The target is the ribonuclease P protein component from unclassified Gammaproteobacteria.

Target sequence: MSLRRAGPRDASACPSSGVPGRRKRFAKQSRLDHPLEFKRVFRSSHRSVDRLFVAVARVNDKEQARLGLAISKKWVKKAVVRNRLKRQIRESFRKHQTQLAGLDIVVMTNRAPGQPSNKQISESLQNHWLTLLKKCEQSSSQ

Starting nanobody, numbered sequentially along its chain: QVQLQESGGGLVQAGGSLRLSCAASGNLDDLLFIGWYRQAPGKEREFVAAIFGDGLIDYADSVKGRFTISRDNAKNTVYLQMNSLKPEDTAVYYCASLETGYWGQGTQVTVSS

Folding the sequences together gives this model.
Amino acid sequence: MSLRRAGPRDASACPSSGVPGRRKRFAKQSRLDHPLEFKRVFRSSHRSVDRLFVAVARVNDKEQARLGLAISKKWVKKAVVRNRLKRQIRESFRKHQTQLAGLDIVVMTNRAPGQPSNKQISESLQNHWLTLLKKCEQSSSQ
Amino acid sequence: QVQLQESGGGLVQAGGSLRLSCAASGNLDDLLFIGWYRQAPGKEREFVAAIFGDGLIDYADSVKGRFTISRDNAKNTVYLQMNSLKPEDTAVYYCASLETGYWGQGTQVTVSS
Repeated sequence: MSLRRAGPRDASACPSSGVPGRRKRFAKQSRLDHPLEFKRVFRSSHRSVDRLFVAVARVNDKEQARLGLAISKKWVKKAVVRNRLKRQIRESFRKHQTQLAGLDIVVMTNRAPGQPSNKQISESLQNHWLTLLKKCEQSSSQ
Repeated sequence: QVQLQESGGGLVQAGGSLRLSCAASGNLDDLLFIGWYRQAPGKEREFVAAIFGDGLIDYADSVKGRFTISRDNAKNTVYLQMNSLKPEDTAVYYCASLETGYWGQGTQVTVSS
């Protein structure tokens, strides 16, 4: 199993495109919305955890990154706050989508995330994307 | 921060049973997910079974019908009951929550033919 780098992908399932600005279309196909797809991602051992979020990734067999969201009503009770988090996660994902090509990713709120600023959210997500890329790259085939 | 500790591994003949334990240092109700994974020599760590905080349970196809995951809130512990064990179940077994970013030492299960 190989992870994406900038440049073309080979049969080891690395993502095929890493050039900024070459995003595939704004499409619903970038979303994980079927329960089986979520379960497949949750089975993965490739995880990144901080105070705000838990992010889990598996290598998929597609040329695009896909994102699923699980924003807890238990830990984030106000709908306006949940919607703000969803927007920021989607925007960060979209900005990094070329780099993340070939990964199915689920982002969840961690318990008790407090009241993070937009900057804290953005920095947390950037670190999660990098960590997941490294972990999926390091688990390339044996 | 919640800590998890695996125990209950051992040597057993094919067809036998073992029960693994995953003891939590914190309240189990605060965890989104507790899962069992296993790693045989020379292979990647693979998913075995999980229980979510809302009670949803998931099994890998290779163990479905033979393994049962459960939780005991009074003991703050998740169990993996493993029945009808096969030599291919031989591995180090790990428990993990989504909230932890590291793996423990695991517990060895060896199934002899």

All structures and binding effects here come from computer prediction rather than laboratory measurement.

## Candidate 1

Does the binder swap L98->F favour or disfavour binding?

Prediction: It does neither, so the starting sequence remains the working design. In CDR3, L98 rests against target R47 and M108. The larger ring also reaches target F42, V54 and V56, and new contacts appear elsewhere, yet these bring no overall gain.

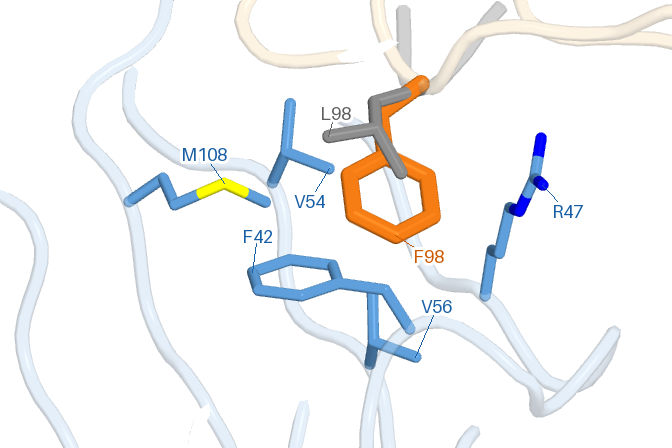
L98->F near target F42, R47, V54, V56 and M108, with the old side chain gray, the new one orange and the target blue. In every panel, a dashed line is a polar contact in that particular model; the text follows the consensus of the predictions, so the two can differ.

## Candidate 2

True or false: the candidate with F33->L and E99->R binds about as well as the working design?

Prediction: False; it binds far worse. Binder F33 (CDR1) only grazes target F42 and R47, and E99 (CDR3) grazes target V49 and N110. The candidate cannot be placed reliably, leaving either swap a possible cause.

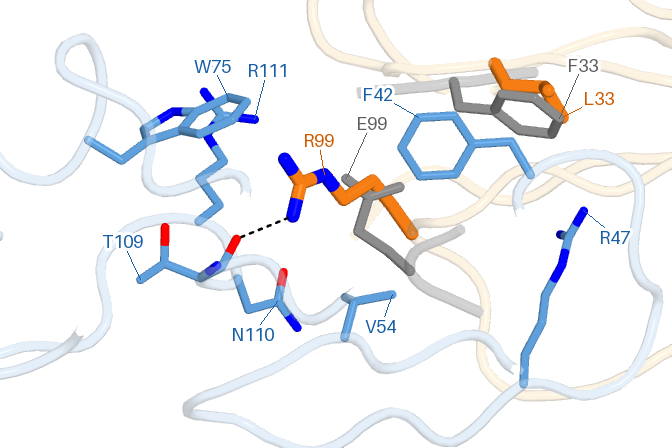
F33->L and E99->R near target F42, R47, N110 and R111.

## Candidate 3

Is F52->P with A96->I worth making?

Prediction: Probably not; binding falls sharply, and the complex is uncertain. Binder F52 (CDR2) lies against target F42, while A96 (CDR3) brushes target R47. Losing the aromatic pairing or crowding position 96 could be responsible.

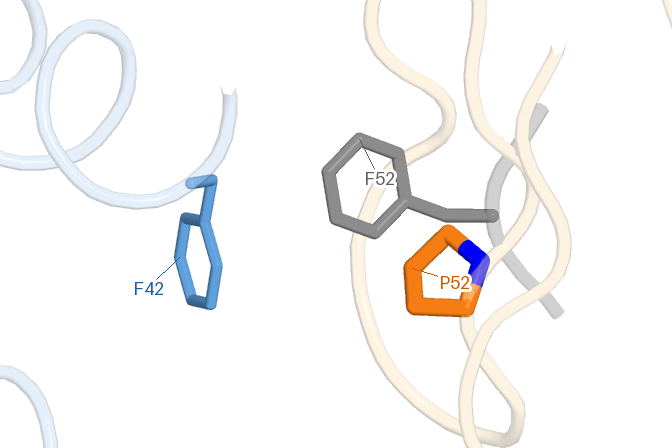
F52->P beside target F42.

## Candidate 4

How do F52->I and S97->E together affect binding?

Prediction: They strongly disfavour it, and no dependable arrangement emerges. Isoleucine is hydrophobic but offers target F42 no flat ring. Binder S97 (CDR3) makes a backbone hydrogen bond with target R47, which a long, charged replacement might disturb.

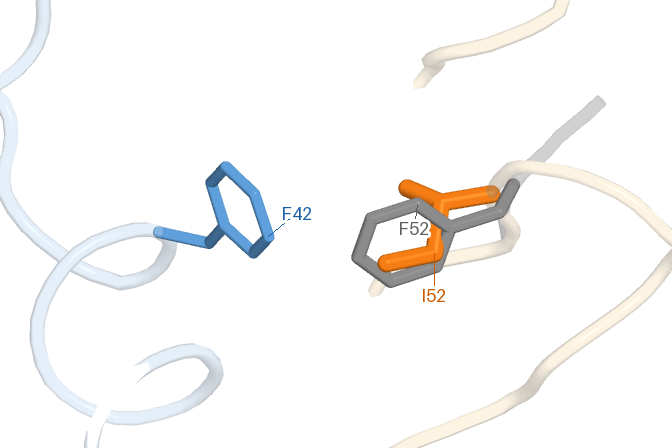
F52->I beside target F42, overlaid on the earlier design's pose.

## Candidate 5

Does the candidate with D58->N and L98->Y match the working design?

Prediction: No; it binds far worse, with no trustworthy placement. Binder D58 (CDR2) forms a salt bridge with target R43, which neutral asparagine cannot. Position 98 has tolerated a ring, though tyrosine adds a hydroxyl that may not suit the hydrophobic patch around target M108.

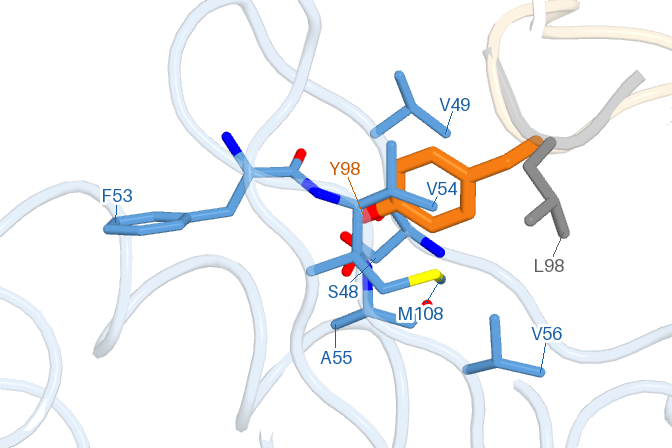
L98->Y near target V49, V54, V56 and M108, overlaid on the earlier design's pose.

## Candidate 6

Is E99->R worthwhile by itself?

Prediction: Probably not; binding drops steeply and the pose is unresolved. This swap alone is enough for a loss like candidate 2's. Binder E99's faint contacts with target V49 and N110 do not explain it, but reversing its charge may bring repulsion from this basic target.

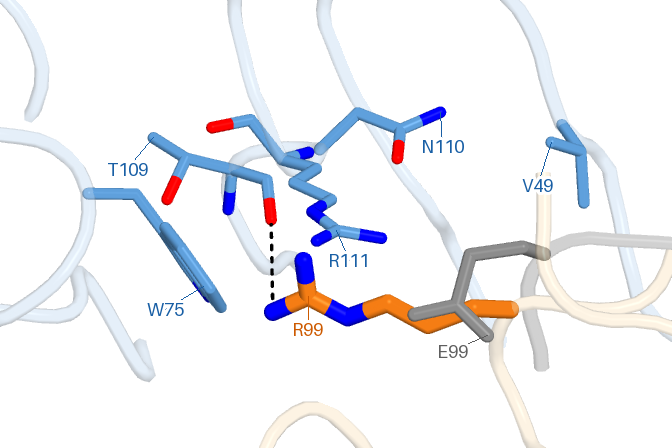
E99->R near target V49, W75, N110 and R111.

## Candidate 7

Do D30->N and L98->P help or hinder binding?

Prediction: They hinder it. Binder D30 (CDR1) has a salt bridge with target R111; N30 instead hydrogen-bonds to target K74 and leans on W75. Binder P98 keeps target M108 but loses R47. Either lost contact could matter.

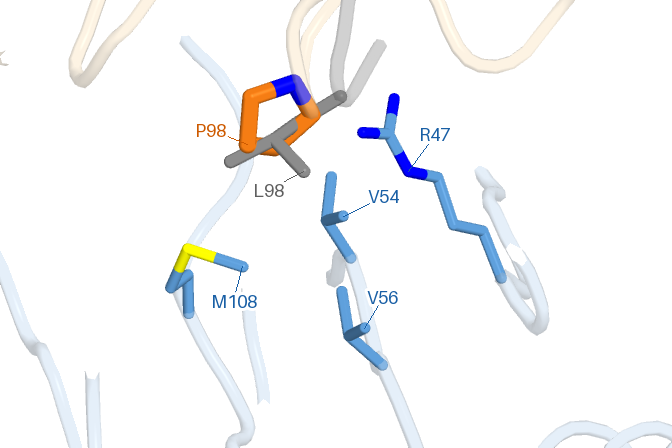
L98->P near target R47, V54, V56 and M108.

## Candidate 8

True or false: F33->T with E99->T leaves binding about equal?

Prediction: False; the candidate binds worse and has no reliable placement. The binder gives up a ring near target F42 and a negative charge near target N110. Both original residues touch only lightly, so contacts explain little.

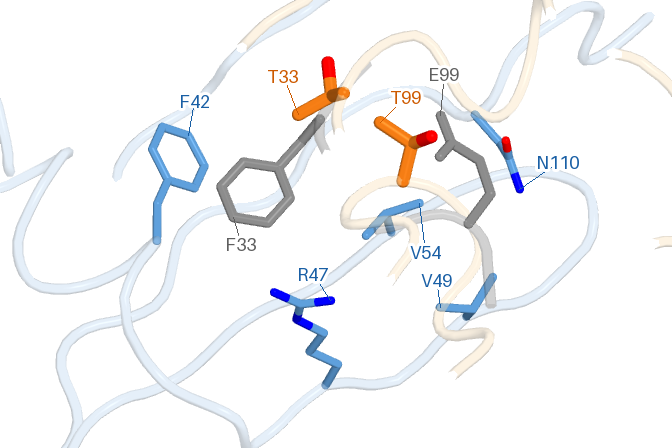
F33->T and E99->T near target F42, R47, V49 and N110, overlaid on the earlier design's pose.

## Candidate 9

Would D30->A with F33->D pay off?

Prediction: Probably not; a large loss is expected, with the complex left uncertain. Alanine cannot form binder D30's salt bridge with target R111, and aspartate puts a charge where binder F33 borders the hydrophobic target F42. Either may be costly.

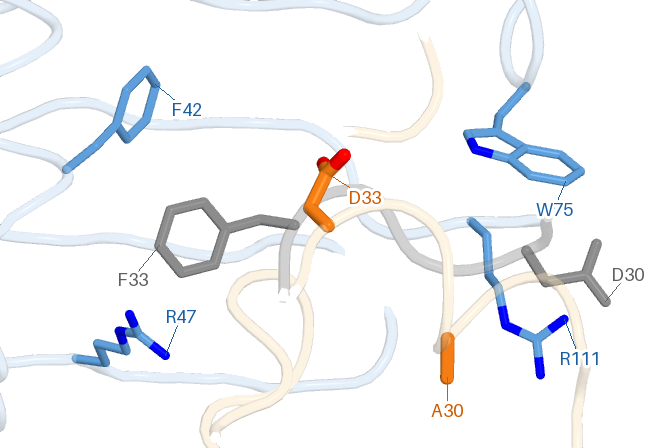
D30->A and F33->D near target F42, R47, W75 and R111, overlaid on the earlier design's pose.

## Candidate 10

What do S97->A and G101->V do to binding?

Prediction: They favour it, and both enter the working design. Binder A97 keeps the backbone hydrogen bond to target R47, which needs no serine hydroxyl. Also in CDR3, G101 only skims target V49 and K135, whereas V101 nestles against V49. Binder framework residue Y37 gains contact with target R43. Better hydrophobic packing is a plausible reason, though neither swap is tested alone.

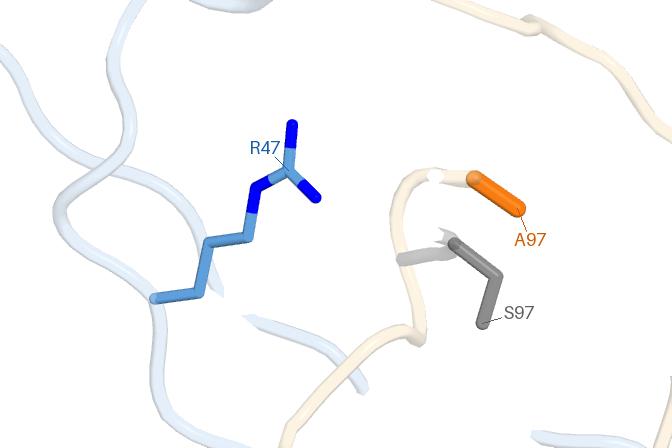
S97->A beside target R47.

## Candidate 11

Do the F52->A, Y59->D candidate and the working design bind about equally?

Prediction: No; the candidate binds far worse and cannot be positioned with confidence. Binder F52 now touches target K39 as well as F42, and alanine is probably too short to substitute. Binder Y59 (CDR2) has a backbone hydrogen bond with target R43, which its replacement might also unsettle.

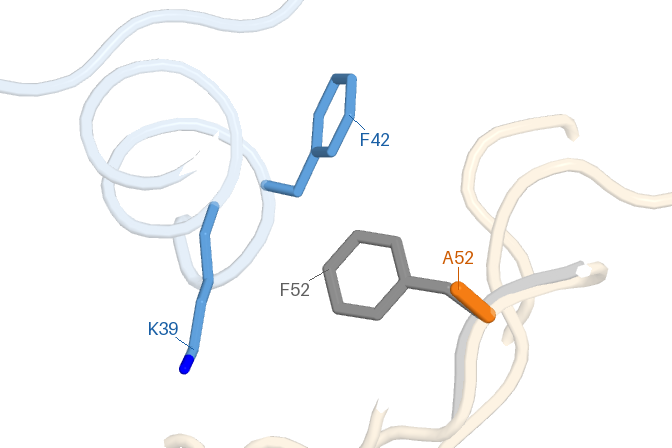
F52->A near target K39 and F42, overlaid on the earlier design's pose.

## Candidate 12

Is F33->W with I57->T worth a try?

Prediction: Probably, yes; binding improves, and both swaps are carried forward. Binder W33 keeps the contact with target F42, using a broader ring. In CDR2, I57 has no lasting contact, but T57 makes a backbone hydrogen bond with target K39. Binder D29 gains a backbone hydrogen bond with target K74, and D30 settles against R111. The credit cannot be divided between the swaps.

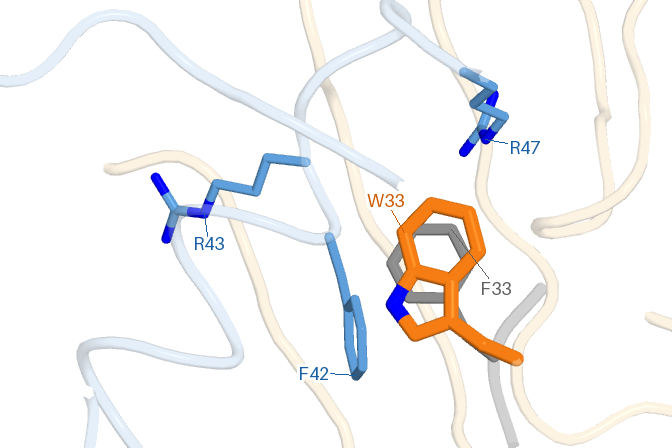
F33->W near target F42, R43 and R47.

## Candidate 13

Do D29->E and W33->Y strengthen or weaken binding?

Prediction: Neither, so the working design stands. In CDR1, E29 loses D29's backbone hydrogen bond and merely brushes target K74. Binder Y33 still meets target F42 and adds a hydrogen bond to its backbone, while binder E44 gains one to target S139. These changes may cancel.

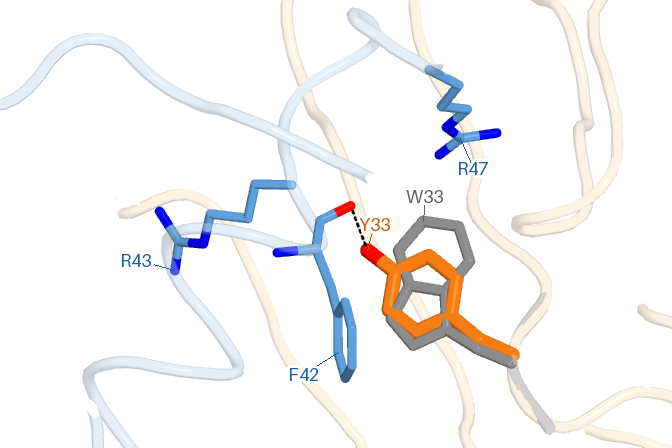
W33->Y near target F42, R43 and R47.

## Candidate 14

True or false: binding stays about the same with D30->N and F52->H?

Prediction: False; it is far worse. Binder D30 now forms salt bridges with target K74 and R111 and rests on W75, but N30 only grazes R111. The more polar H52 loses hold of target K39 and F42, and binder L98 loses a backbone hydrogen bond with target R47. The damage may come from both sites.

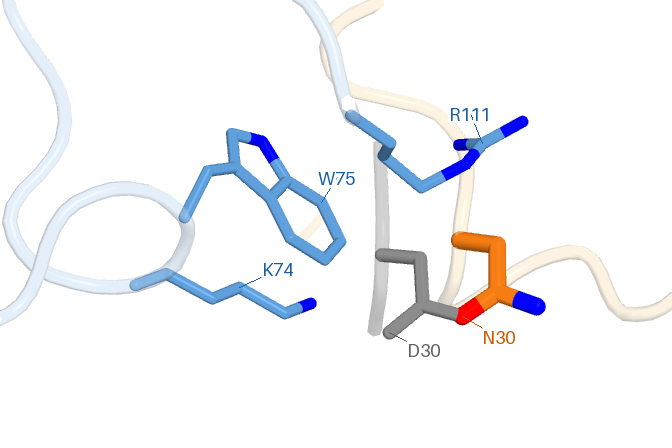
D30->N near target K74, W75 and R111.

## Candidate 15

Is L56->D a swap worth having?

Prediction: Probably, yes; a gain is expected, and it joins the working design. Binder L56 (CDR2) has no consistent partner, whereas D56 forms a salt bridge with target K39. As this is the only swap, the new charge pair is the likely reason.

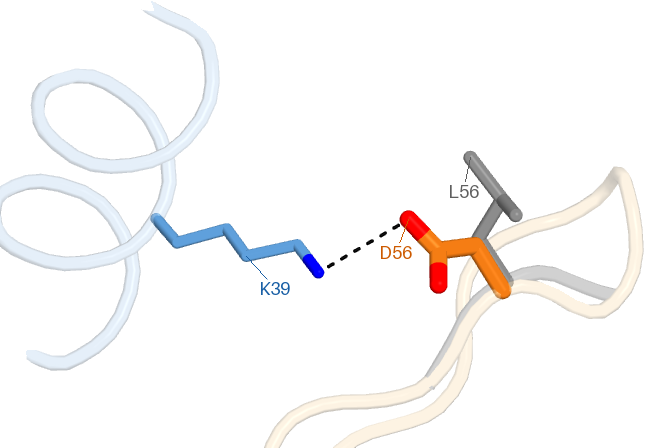
L56->D beside target K39.

## Candidate 16

Which way do D30->K and T100->K move binding?

Prediction: Sharply down. Binder K30 still touches target R111 but loses the salt bridges and the contact with W75. In CDR3, K100 loses T100's backbone hydrogen bond with target R47, although binder V101 now meets that arginine. Both lysines face positive residues, suggesting repulsion.

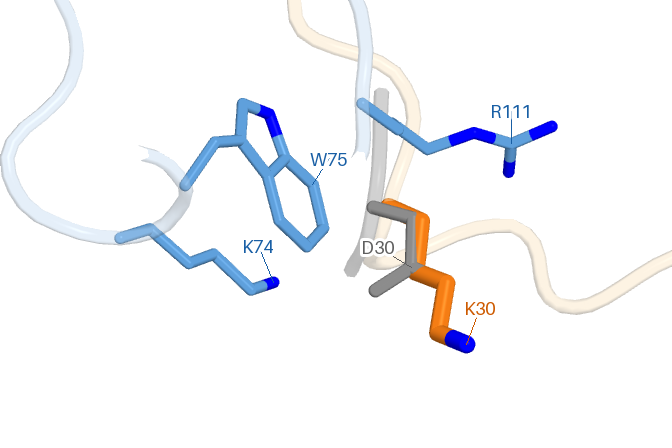
D30->K near target K74, W75 and R111.

## Candidate 17

Does the D58->Q candidate bind about as well as the working design?

Prediction: No; it binds far worse. Binder D58 lies against target K39 and forms a salt bridge with R43, while Q58 only skims K39, R40 and R43. Neighbouring binder T57 also loses its backbone hydrogen bond with K39. This lone swap suggests that a neutral amide cannot replace the short, charged side chain.

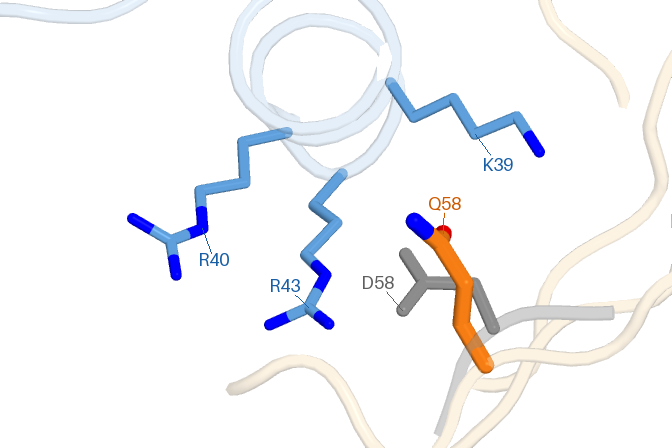
D58->Q near target K39, R40 and R43.

## Candidate 18

Is D58->N with E99->L worth adopting?

Prediction: Probably not; binding falls a long way, and no credible pose is found. The binder loses the charge that pairs with target R43, and another beside target V49, V54 and N110. This fits earlier losses at both positions without separating their effects.

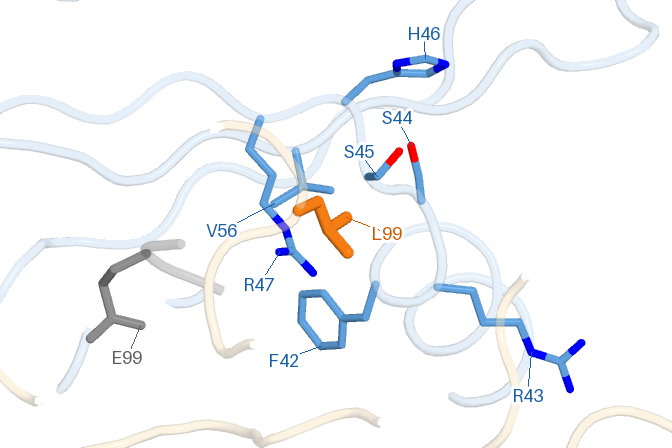
E99->L with target F42, R43, R47 and V56, overlaid on the earlier design's pose.

## What the predictions favour

The best design is candidate 15, carrying F33->W, L56->D, I57->T, S97->A and G101->V. It is predicted to bind far better than the start, with a confidently modelled interface.

Final sequence: QVQLQESGGGLVQAGGSLRLSCAASGNLDDLLWIGWYRQAPGKEREFVAAIFGDGDTDYADSVKGRFTISRDNAKNTVYLQMNSLKPEDTAVYYCAALETVYWGQGTQVTVSS

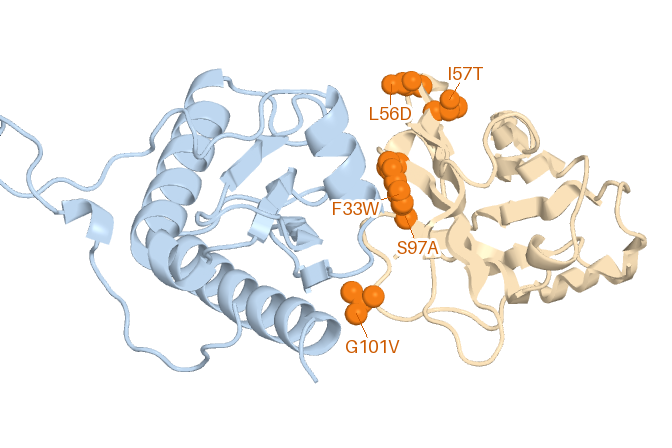
The final complex, with the target pale blue, the binder pale orange and side chains that differ from the start as orange spheres.

The predictions favour acidic side chains facing the target's basic ones: binder D56 with K39, D58 with R43, and D30 with K74 and R111. The evidence is clearest at 56 and 58, where single swaps isolate the effect. Binder E99 also appears worth keeping despite its light contact.

Around target F42, they favour aromatic residues: phenylalanine at binder position 52, and tryptophan or perhaps tyrosine at 33, though these positions are only changed in paired swaps. Leucine or phenylalanine suits binder position 98 against target M108, and valine at 101, introduced with alanine at 97, covers target V49. Backbone hydrogen bonds at binder positions 29, 57, 59 and 100 support the interface, as do framework Y37 and F47 against target R43, and W103 against target S45.

The modelled losses argue against adding positive charge near the target's lysines and arginines, neutralising the binder's acidic anchors, or replacing the rings beside target F42 with smaller side chains.